Notes on a minibinder for the McjB C-terminal domain-containing protein of Chamaesiphon

The target is the Microcin J25-processing protein McjB C-terminal domain-containing protein from Chamaesiphon, shown here as a sequence that may be one domain of it.

Target sequence: MSIALESFVKDLEQFADTFDRLYNRDELKYRSSQRLILDTGIIFRHKVDSPLSGTRGECYKNCFQILSRAFNSNLYYCEGFATHEGLGLIIAHAWLVNDRGEVIDPTWRDPQSFVNPIYFGVVFDWEFVMAAAAKTEVYGVLDNDRATEYEFKRLGLPSNALHPKFHTIQQDSGTT

Starting binder, 74 residues: MLSKDEKRSVLLDFLKFLRGKRAPVLAKRPKARREFDRFMKEVKNFDIDDVEDLQSRINALNQEIADDDDDDDF

Computed backbone of the complex, before any changes:
Amino acid sequence: MSIALESFVKDLEQFADTFDRLYNRDELKYRSSQRLILDTGIIFRHKVDSPLSGTRGECYKNCFQILSRAFNSNLYYCEGFATHEGLGLIIAHAWLVNDRGEVIDPTWRDPQSFVNPIYFGVVFDWEFVMAAAAKTEVYGVLDNDRATEYEFKRLGLPSNALHPKFHTIQQDSGTT
Amino acid sequence: MLSKDEKRSVLLDFLKFLRGKRAPVLAKRPKARREFDRFMKEVKNFDIDDVEDLQSRINALNQEIADDDDDDDF
Repeated sequence: MSIALESFVKDLEQFADTFDRLYNRDELKYRSSQRLILDTGIIFRHKVDSPLSGTRGECYKNCFQILSRAFNSNLYYCEGFATHEGLGLIIAHAWLVNDRGEVIDPTWRDPQSFVNPIYFGVVFDWEFVMAAAAKTEVYGVLDNDRATEYEFKRLGLPSNALHPKFHTIQQDSGTT
Repeated sequence: MLSKDEKRSVLLDFLKFLRGKRAPVLAKRPKARREFDRFMKEVKNFDIDDVEDLQSRINALNQEIADDDDDDDF
């Protein structure tokens, strides 16, 4: 049953609502990463074994390094929020997806992490991820507010950040 | 528009809700529990001038829970 999914989304909304109340600045498009993900993200609920293991606690680096070595792998870089079996909390996280929309998580590989997995995030264009890492000199696109001067909270994600295989392109708005 | 005291109260209420909702998990993770307690005291005793940084701090607290229980390399 998707009681876990309903609880997951409700908790994201409660985080987002809290920070919508905390910020008094009208210039922000998103007052939290949770609001950005709720508006822009995709939910993934199917997870397969990761063929590679990453370092515990280094999800952004793990996923970046795997894609850097896996030219033409048909793997795609994701950031957002996920839950781990037995945690009871929503964790800011990075993972990979394949062409079938199946999650490959080199960081969370224990058996409990395969029971009712929920991943809610943005699938990024890889060149955008590489440019972001080069600019900020840290791993992780969304979780670097100070290094980016809060760019994505202020402006939202630019359309070239979103991987077109998974995200709808805003060009259909007819504003070109 | 919220004052600094009202922002602190909203954040403390949210952290209490989060801790209460996660009580069984925190009971088994004393490191994560100490980090939540430290953060709650820090908010009460510090003038948090930059609310934009709170996202990263709360995410760091949640990561402490994941790291405390994420043991697939051991």

The structures and the verdicts on binding below were all computed, and no experiment stands behind them.

The first mutant carried D53N and N59L, both in the binder's third helix. It was predicted to bind about as well as the starting design, which stayed the current lead. D53 had formed a salt bridge with the target's R146, and the uncharged N53 kept no steady contact. N59 had only grazed the target's Q34, A92 and D143; L59 touched Q34 and F81 just as lightly. The lost charge pair may have been offset by the greasier side chain at 59, but the two mutations were not separated.

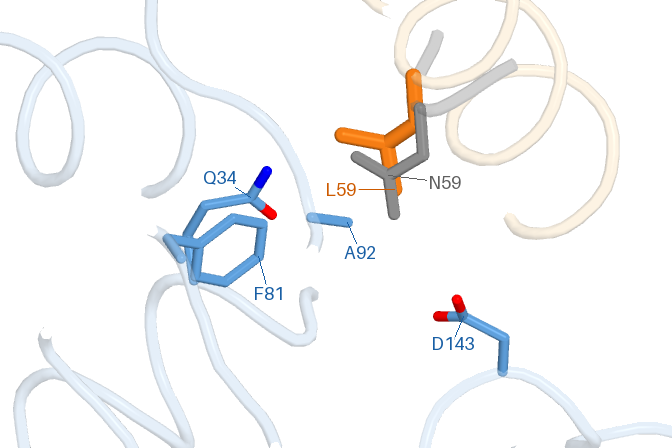
Close-up of N59L, with the old side chain gray, the new one orange and the target's Q34, F81, A92 and D143 blue. Only one of the repeated predictions is pictured each time, with dashes for its possible hydrogen bonds; the description keeps to bonds found in a majority of the models.

The second mutant combined F14Y, in the first helix, with I65E, in the third. The calculation favored it by a plain margin, and it became the current lead. F14 had rested against the target's helix residues F15 and T18; Y14 kept both and also reached Q14. Tyrosine keeps the aromatic ring and adds a hydroxyl, which probably suits a polar neighbor such as Q14. At 65, both isoleucine and glutamate lay against the target's loop residue L89. The salt bridge from D53 to R146 disappeared from the model, so it was not needed for this predicted gain. Credit cannot be divided between the two mutations.

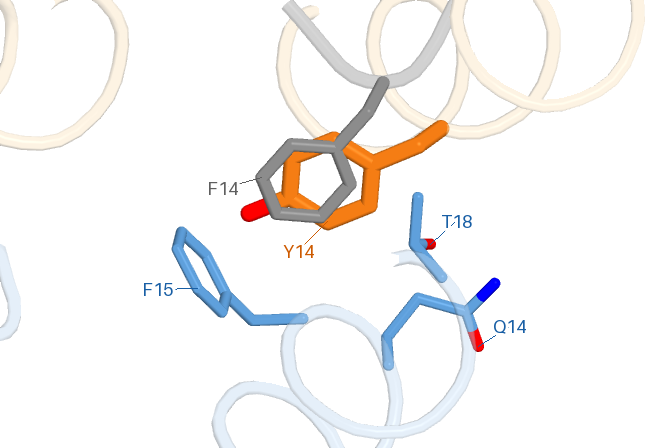
Close-up of F14Y beside the target's Q14, F15 and T18.

The third mutant paired F17Y, one helical turn after Y14, with N59L, now placed on the new lead. This was another plain predicted gain, and both mutations were carried forward. F17 had sat against the target's D11 and Q14. Y17 stayed against Q14 and formed a hydrogen bond with D11, a sensible partner for a hydroxyl because aspartate is charged. L59 now made a firmer contact with the target's F15, where N59 had merely brushed it. Elsewhere, the binder's E52 gained a salt bridge with R146, and the side chain of Q63 gained a hydrogen bond to the backbone of the target's A92. N59L had made no clear difference alongside D53N, so its share of this gain is uncertain.

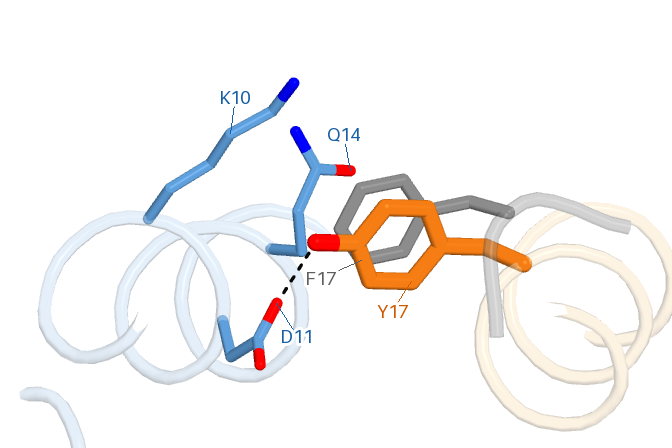
Close-up of F17Y with the target's K10, D11 and Q14.

Next came R22Y, near the end of the first helix, with A66H, in the third. The mutant was level with the current lead, which did not change. R22 had hardly met the target's L89, whereas Y22 lay against it and its side chain hydrogen-bonded to the backbone of I90. In exchange, A66 had nestled against the target's strand residue I91, and H66 only skimmed R56. The binder also shifted in the model, losing the salt bridge between E52 and R146. A better contact at 22 may have been balanced by a poorer one at 66.

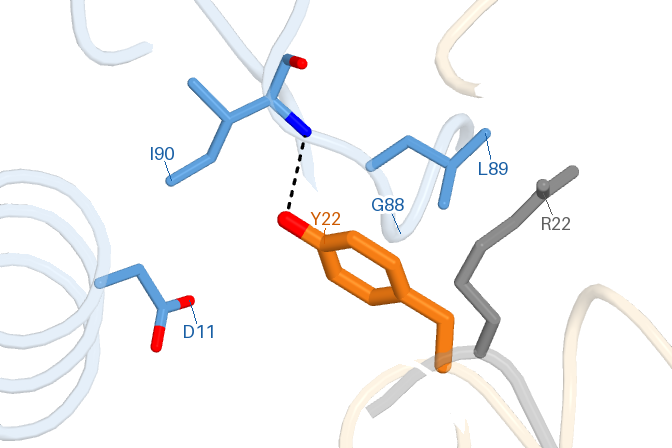
Close-up of R22Y with the target's D11, G88, L89 and I90.

The following mutant held four mutations: L2V in the opening loop, V10E and Y14I in the first helix, and L59F in the third. It was a far poorer predicted binder, and the lead stood. The model gave no reliable placement for it, so no new contacts can be read. In the lead, V10 had lain against the target's R21 and L22, Y14 against Q14, F15 and T18, and L59 against F15. One likely strain was V10E, which put a charge where a greasy side chain had met L22, but none of the four mutations was tested alone.

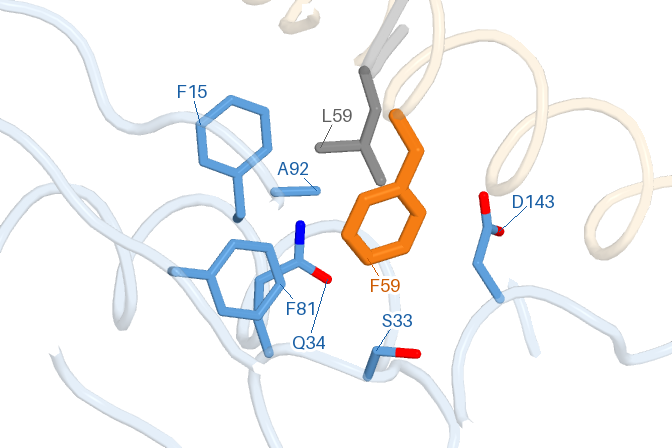
Close-up of L59F with the target's F15, S33, Q34, F81, A92 and D143.

The next mutant had V10I in the first helix and D67E in the third. The calculation saw no real difference from the current lead, which was kept. I10 held the same neighbors as V10, the target's R21 and L22, as expected when one greasy side chain replaces another of similar size. The backbone of D67 had hydrogen-bonded to the target's R56, and that contact was gone with E67. The salt bridge from E52 to R146 was lost too, without a clear predicted cost.

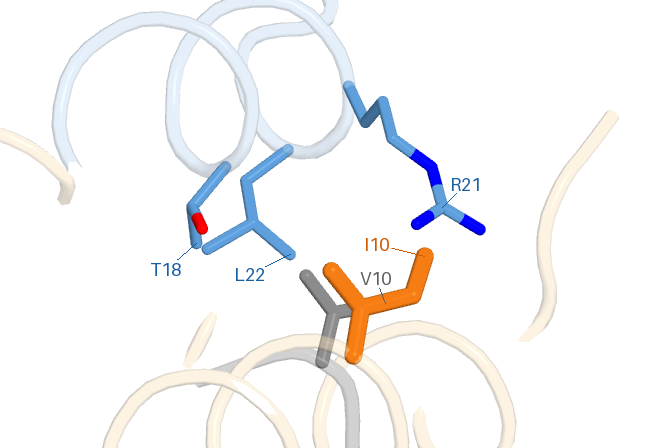
Close-up of V10I with the target's T18, R21 and L22.

Four mutations came together next: Y17W and R22A in the first helix, Q55V and D68S in the third. The result was a large predicted loss, so the lead was unchanged. W17 still lay against the target's D11 and Q14 but had lost the hydrogen bond to D11. A22 rested against L89. Q55 had touched the target's F15, F19 and S32, with its side chain hydrogen-bonded to the backbone of R31; V55 kept only F19. The backbone hydrogen bond from D68 to the target's R56 also vanished. A likely contributor was the loss of polar partners at 17 and 55, since valine cannot hydrogen-bond through its side chain.

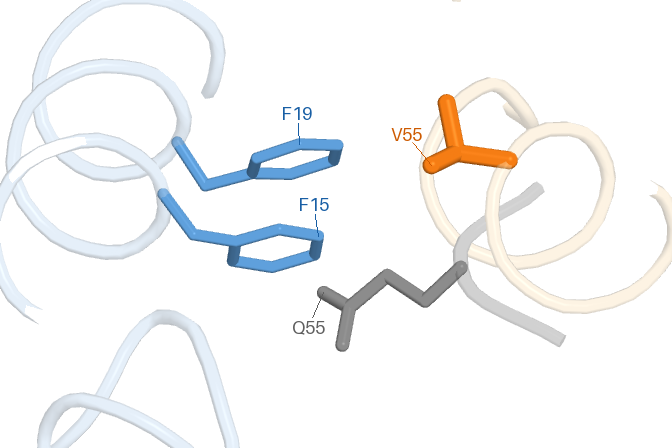
Close-up of Q55V with the target's F15 and F19, the old binder laid onto the new pose.

L11Q, in the first helix, and Q63N, in the third, made up the next mutant. It was strongly disfavored by the calculation, and the lead remained. L11 had sat against the target's L22, and the side chain of Q63 had held the backbone of A92. The model did not settle on a trustworthy pose for the mutant, so the fate of either contact is unknown. Placing a polar glutamine opposite the greasy L22 was probably unhelpful, and asparagine is shorter than glutamine, but the blame cannot be shared out.

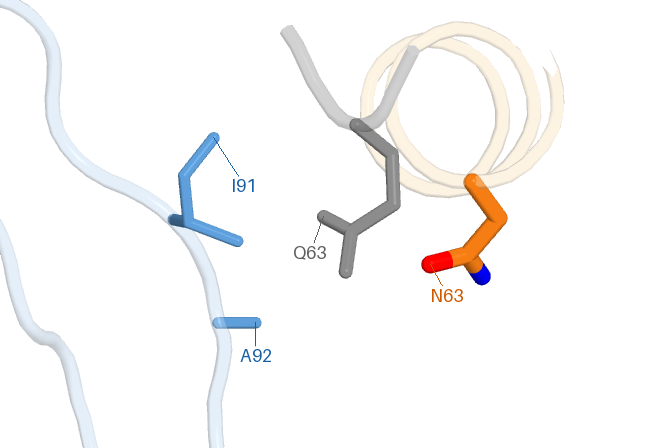
Close-up of Q63N with the target's I91 and A92, the variant laid onto the earlier design's pose.

The next mutant joined L2Q, in the opening loop, to K7H, early in the first helix. It was a poorer predicted binder by a plain margin, and neither mutation was kept. L2 had just brushed the target's R21, and Q2 made no steady contact. H7 still lay against L22, as K7 had. Away from the mutations, E52 exchanged its salt bridge with R146 for a hydrogen bond to Y23, and Q63 let go of A92. The contacts at the mutated positions do not explain the loss well.

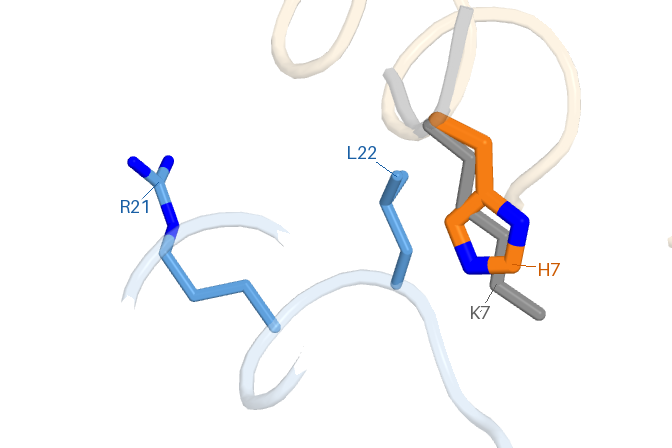
Close-up of K7H with the target's R21 and L22.

Another set of four followed: V10T and K21N in the first helix, E52K and D53N in the third. The predicted loss was large, and the lead was retained. T10 kept the target's R21 but lost L22. K21 had bonded to S7 and formed a salt bridge with D11; N21 kept only a hydrogen bond to D11. E52 and D53 had both paired with R146, whereas K52 moved against Y150 and N53 held nothing steadily. The simplest inference concerns charge: the mutant gave up a positive partner for D11 and two negative partners for R146.

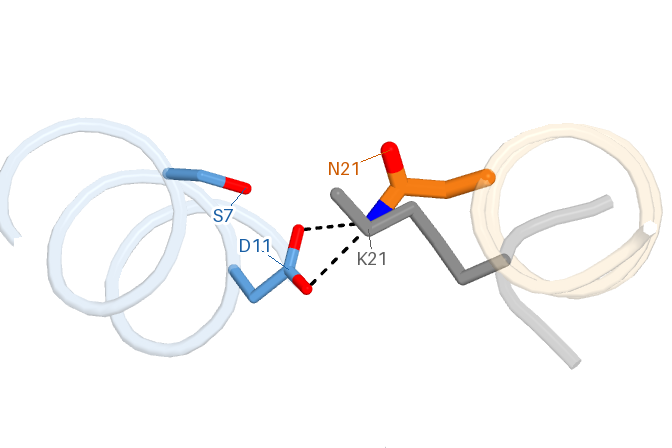
Close-up of K21N with the target's S7 and D11.

The next mutant had Y14A in the first helix and I58L in the third. It fell far below the current lead in the predictions, and the lead stayed. Y14 had covered the target's Q14, F15 and T18, while I58 had rested against F15 and F19. No dependable pose emerged, so the new contacts are unknown. Alanine has neither ring nor hydroxyl and is probably too small to replace tyrosine here. I58L is a milder change, but its own effect was not isolated.

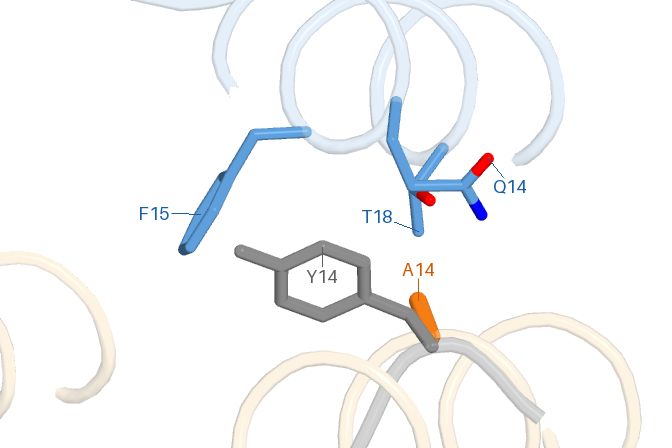
Close-up of Y14A with the target's Q14, F15 and T18.

E52Y and L54I, two positions apart in the third helix, came next. The mutant and the current lead were predicted to be about equal, so the lead was not replaced. Y52 gave up the salt bridge with R146 but spread over the target's Y23, R31, Y150 and K153, and its side chain hydrogen-bonded to the backbone of Y30. I54 stayed against F19, as L54 had. The wide contact of a large aromatic ring may have made up for the lost charge pair.

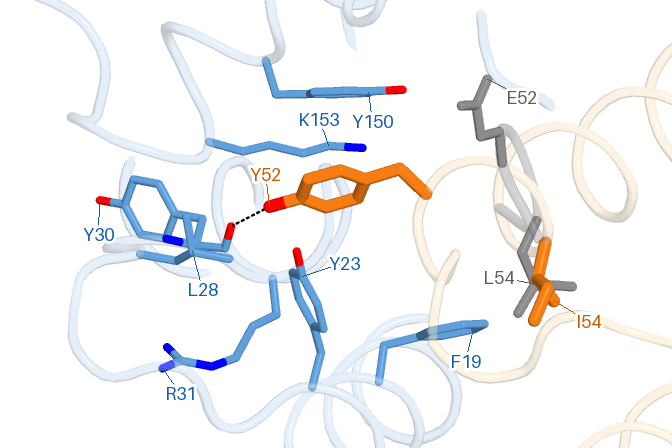
Close-up of E52Y and L54I with the target's F19, Y23, L28, Y30, R31, Y150 and K153, the old binder laid onto the new pose.

The next mutant carried two isoleucines, L2I in the opening loop and L59I in the third helix. The calculation disfavored it plainly, and the lead was kept. I2 grazed the target's R21 just as L2 had, and I59 still lay against F15. The salt bridge from E52 to R146 was lost, but other mutants had lost it and held level. The contacts therefore leave this result largely unexplained; the different shape of isoleucine may have fitted less well at 59.

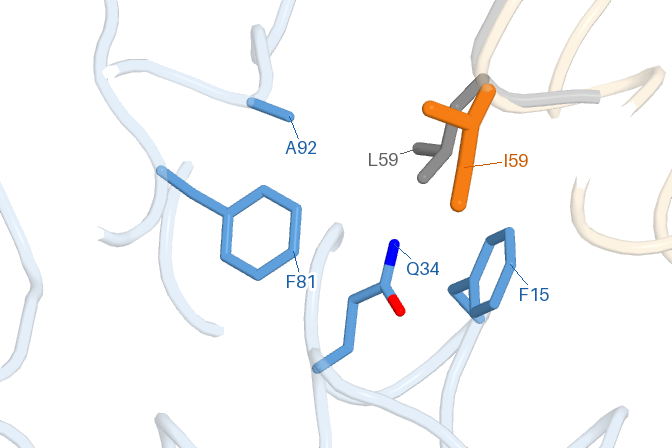
Close-up of L59I with the target's F15, Q34, F81 and A92.

Four mutations followed: V51A, L54I and D69A in the third helix, and D73I in the tail loop. This mutant was a better predicted binder by a plain margin and became the current lead. V51 had made no steady contact, while A51 settled against the target's Y23. I54 kept F19. D69 touched nothing before or after the change to alanine, and I73 only brushed Q112. The model also lost L11 against L22 and Q63's bond to A92, so the contacts explain the gain only in part. Removing two acids from a crowded acidic tail may have helped, but no single mutation can be credited.

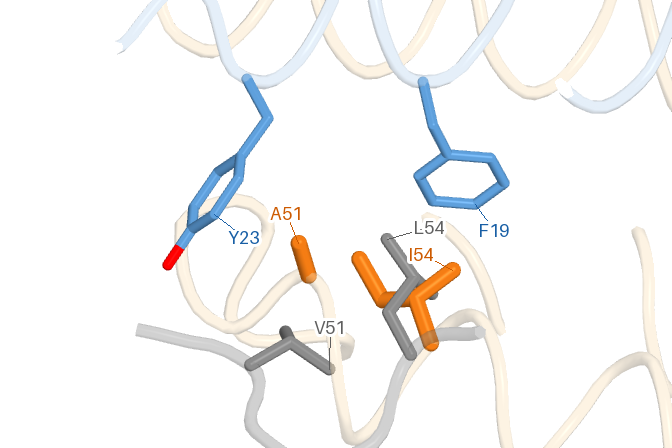
Close-up of L54I and V51A with the target's F19 and Y23.

The next mutant had Y14F in the first helix, I58R and E65D in the third, and I73V in the tail. It was a much poorer predicted binder, and the lead held. Its placement was too uncertain to show new contacts. F14 had been tolerated in the starting design, so I58R is a stronger suspect: it put a positive charge where a greasy side chain had met the target's F15 and F19. That remains an inference, because all four mutations came together.

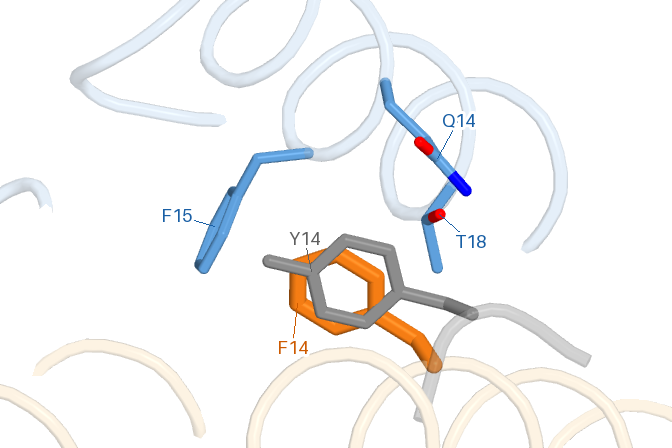
Close-up of Y14F with the target's Q14, F15 and T18.

M40V, in the second helix, and A66H, in the third, were then combined. The prediction was a plain loss, and the lead did not change. Position 40 had no steady contact with either side chain. A66 had rested against the target's I91, while H66 turned to L87. A small, greasy alanine probably suits the space beside I91 better than a larger, more polar histidine.

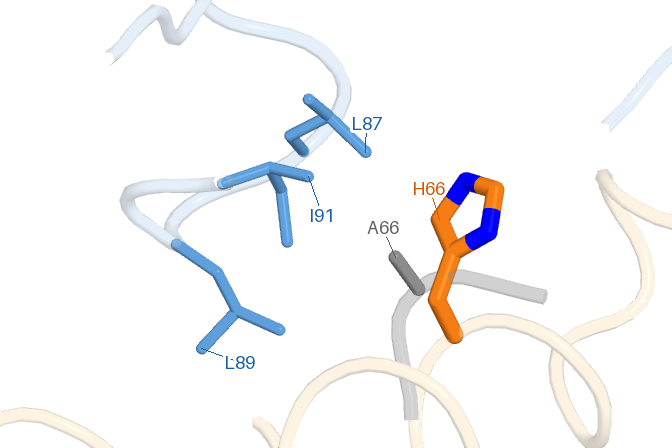
Close-up of A66H with the target's L87, L89 and I91.

The last mutant placed tryptophan at two positions, V10W in the first helix and I54W in the third. It was a far poorer predicted binder and was not carried forward. V10 had fitted against the target's R21 and L22, and I54 against F19. The calculation found no convincing pose. Tryptophan is much larger than valine or isoleucine, so crowding is a reasonable guess at either position.

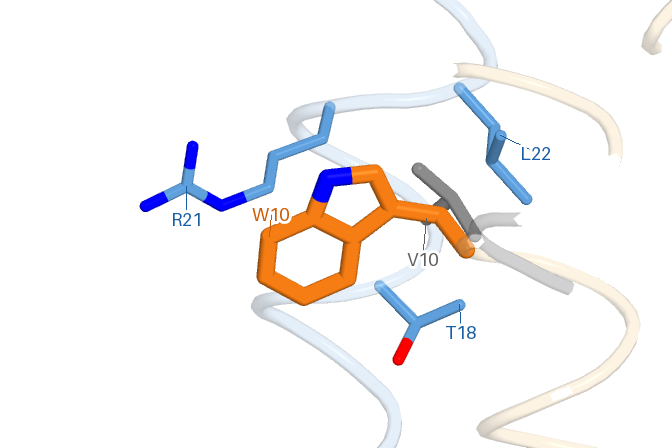
Close-up of V10W with the target's T18, R21 and L22.

The overall best was therefore the lead that carried F14Y, F17Y, V51A, L54I, N59L, I65E, D69A and D73I. It was predicted to be far better than the starting design.

Final binder: MLSKDEKRSVLLDYLKYLRGKRAPVLAKRPKARREFDRFMKEVKNFDIDDAEDIQSRILALNQEEADDADDDIF

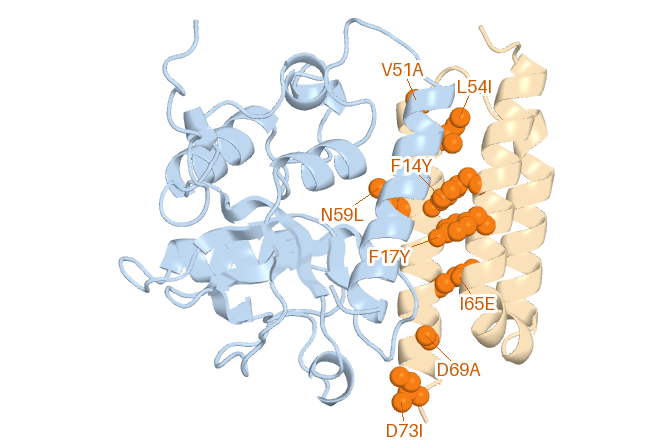
The whole final complex, with the target pale blue, the binder pale orange and the side chains that differ from the start shown as orange spheres.

What this target wants, as far as the predictions go, is a binder whose first and third helices share the work. On the first helix, position 10 favors a mid-sized greasy side chain against L22: valine and isoleucine were level, while every mutant with glutamate, threonine or tryptophan there did far worse, always in company with other mutations. Positions 14 and 17 favor tyrosine, whose ring covers the target's helix while its hydroxyl suits polar neighbors such as Q14 and D11. At 21, lysine is the natural partner for D11 and S7.

On the third helix, positions 54 and 58 call for greasy side chains against F19, with F15 also in reach of 58. Leucine and isoleucine both served at 54. Leucine at 59 appeared in a winning mutant, and the mutants with isoleucine or phenylalanine there fared worse. Glutamine at 55 touches both greasy and polar parts of the target, and a small alanine at 66 suits I91. Histidine at 66 never brought a predicted gain.

Charge deserves care. The target's R146 and R56 welcome acids, and in the final model D50 and D71 pair with them. No single salt bridge to R146 proved essential, though, since E52Y lost one and held level. The predictions favor avoiding charge in the greasy contacts, oversized rings at 10 and 54, and a tiny side chain at 14. Most of these warnings come from mutations made together, so they are best treated as leads to test one at a time.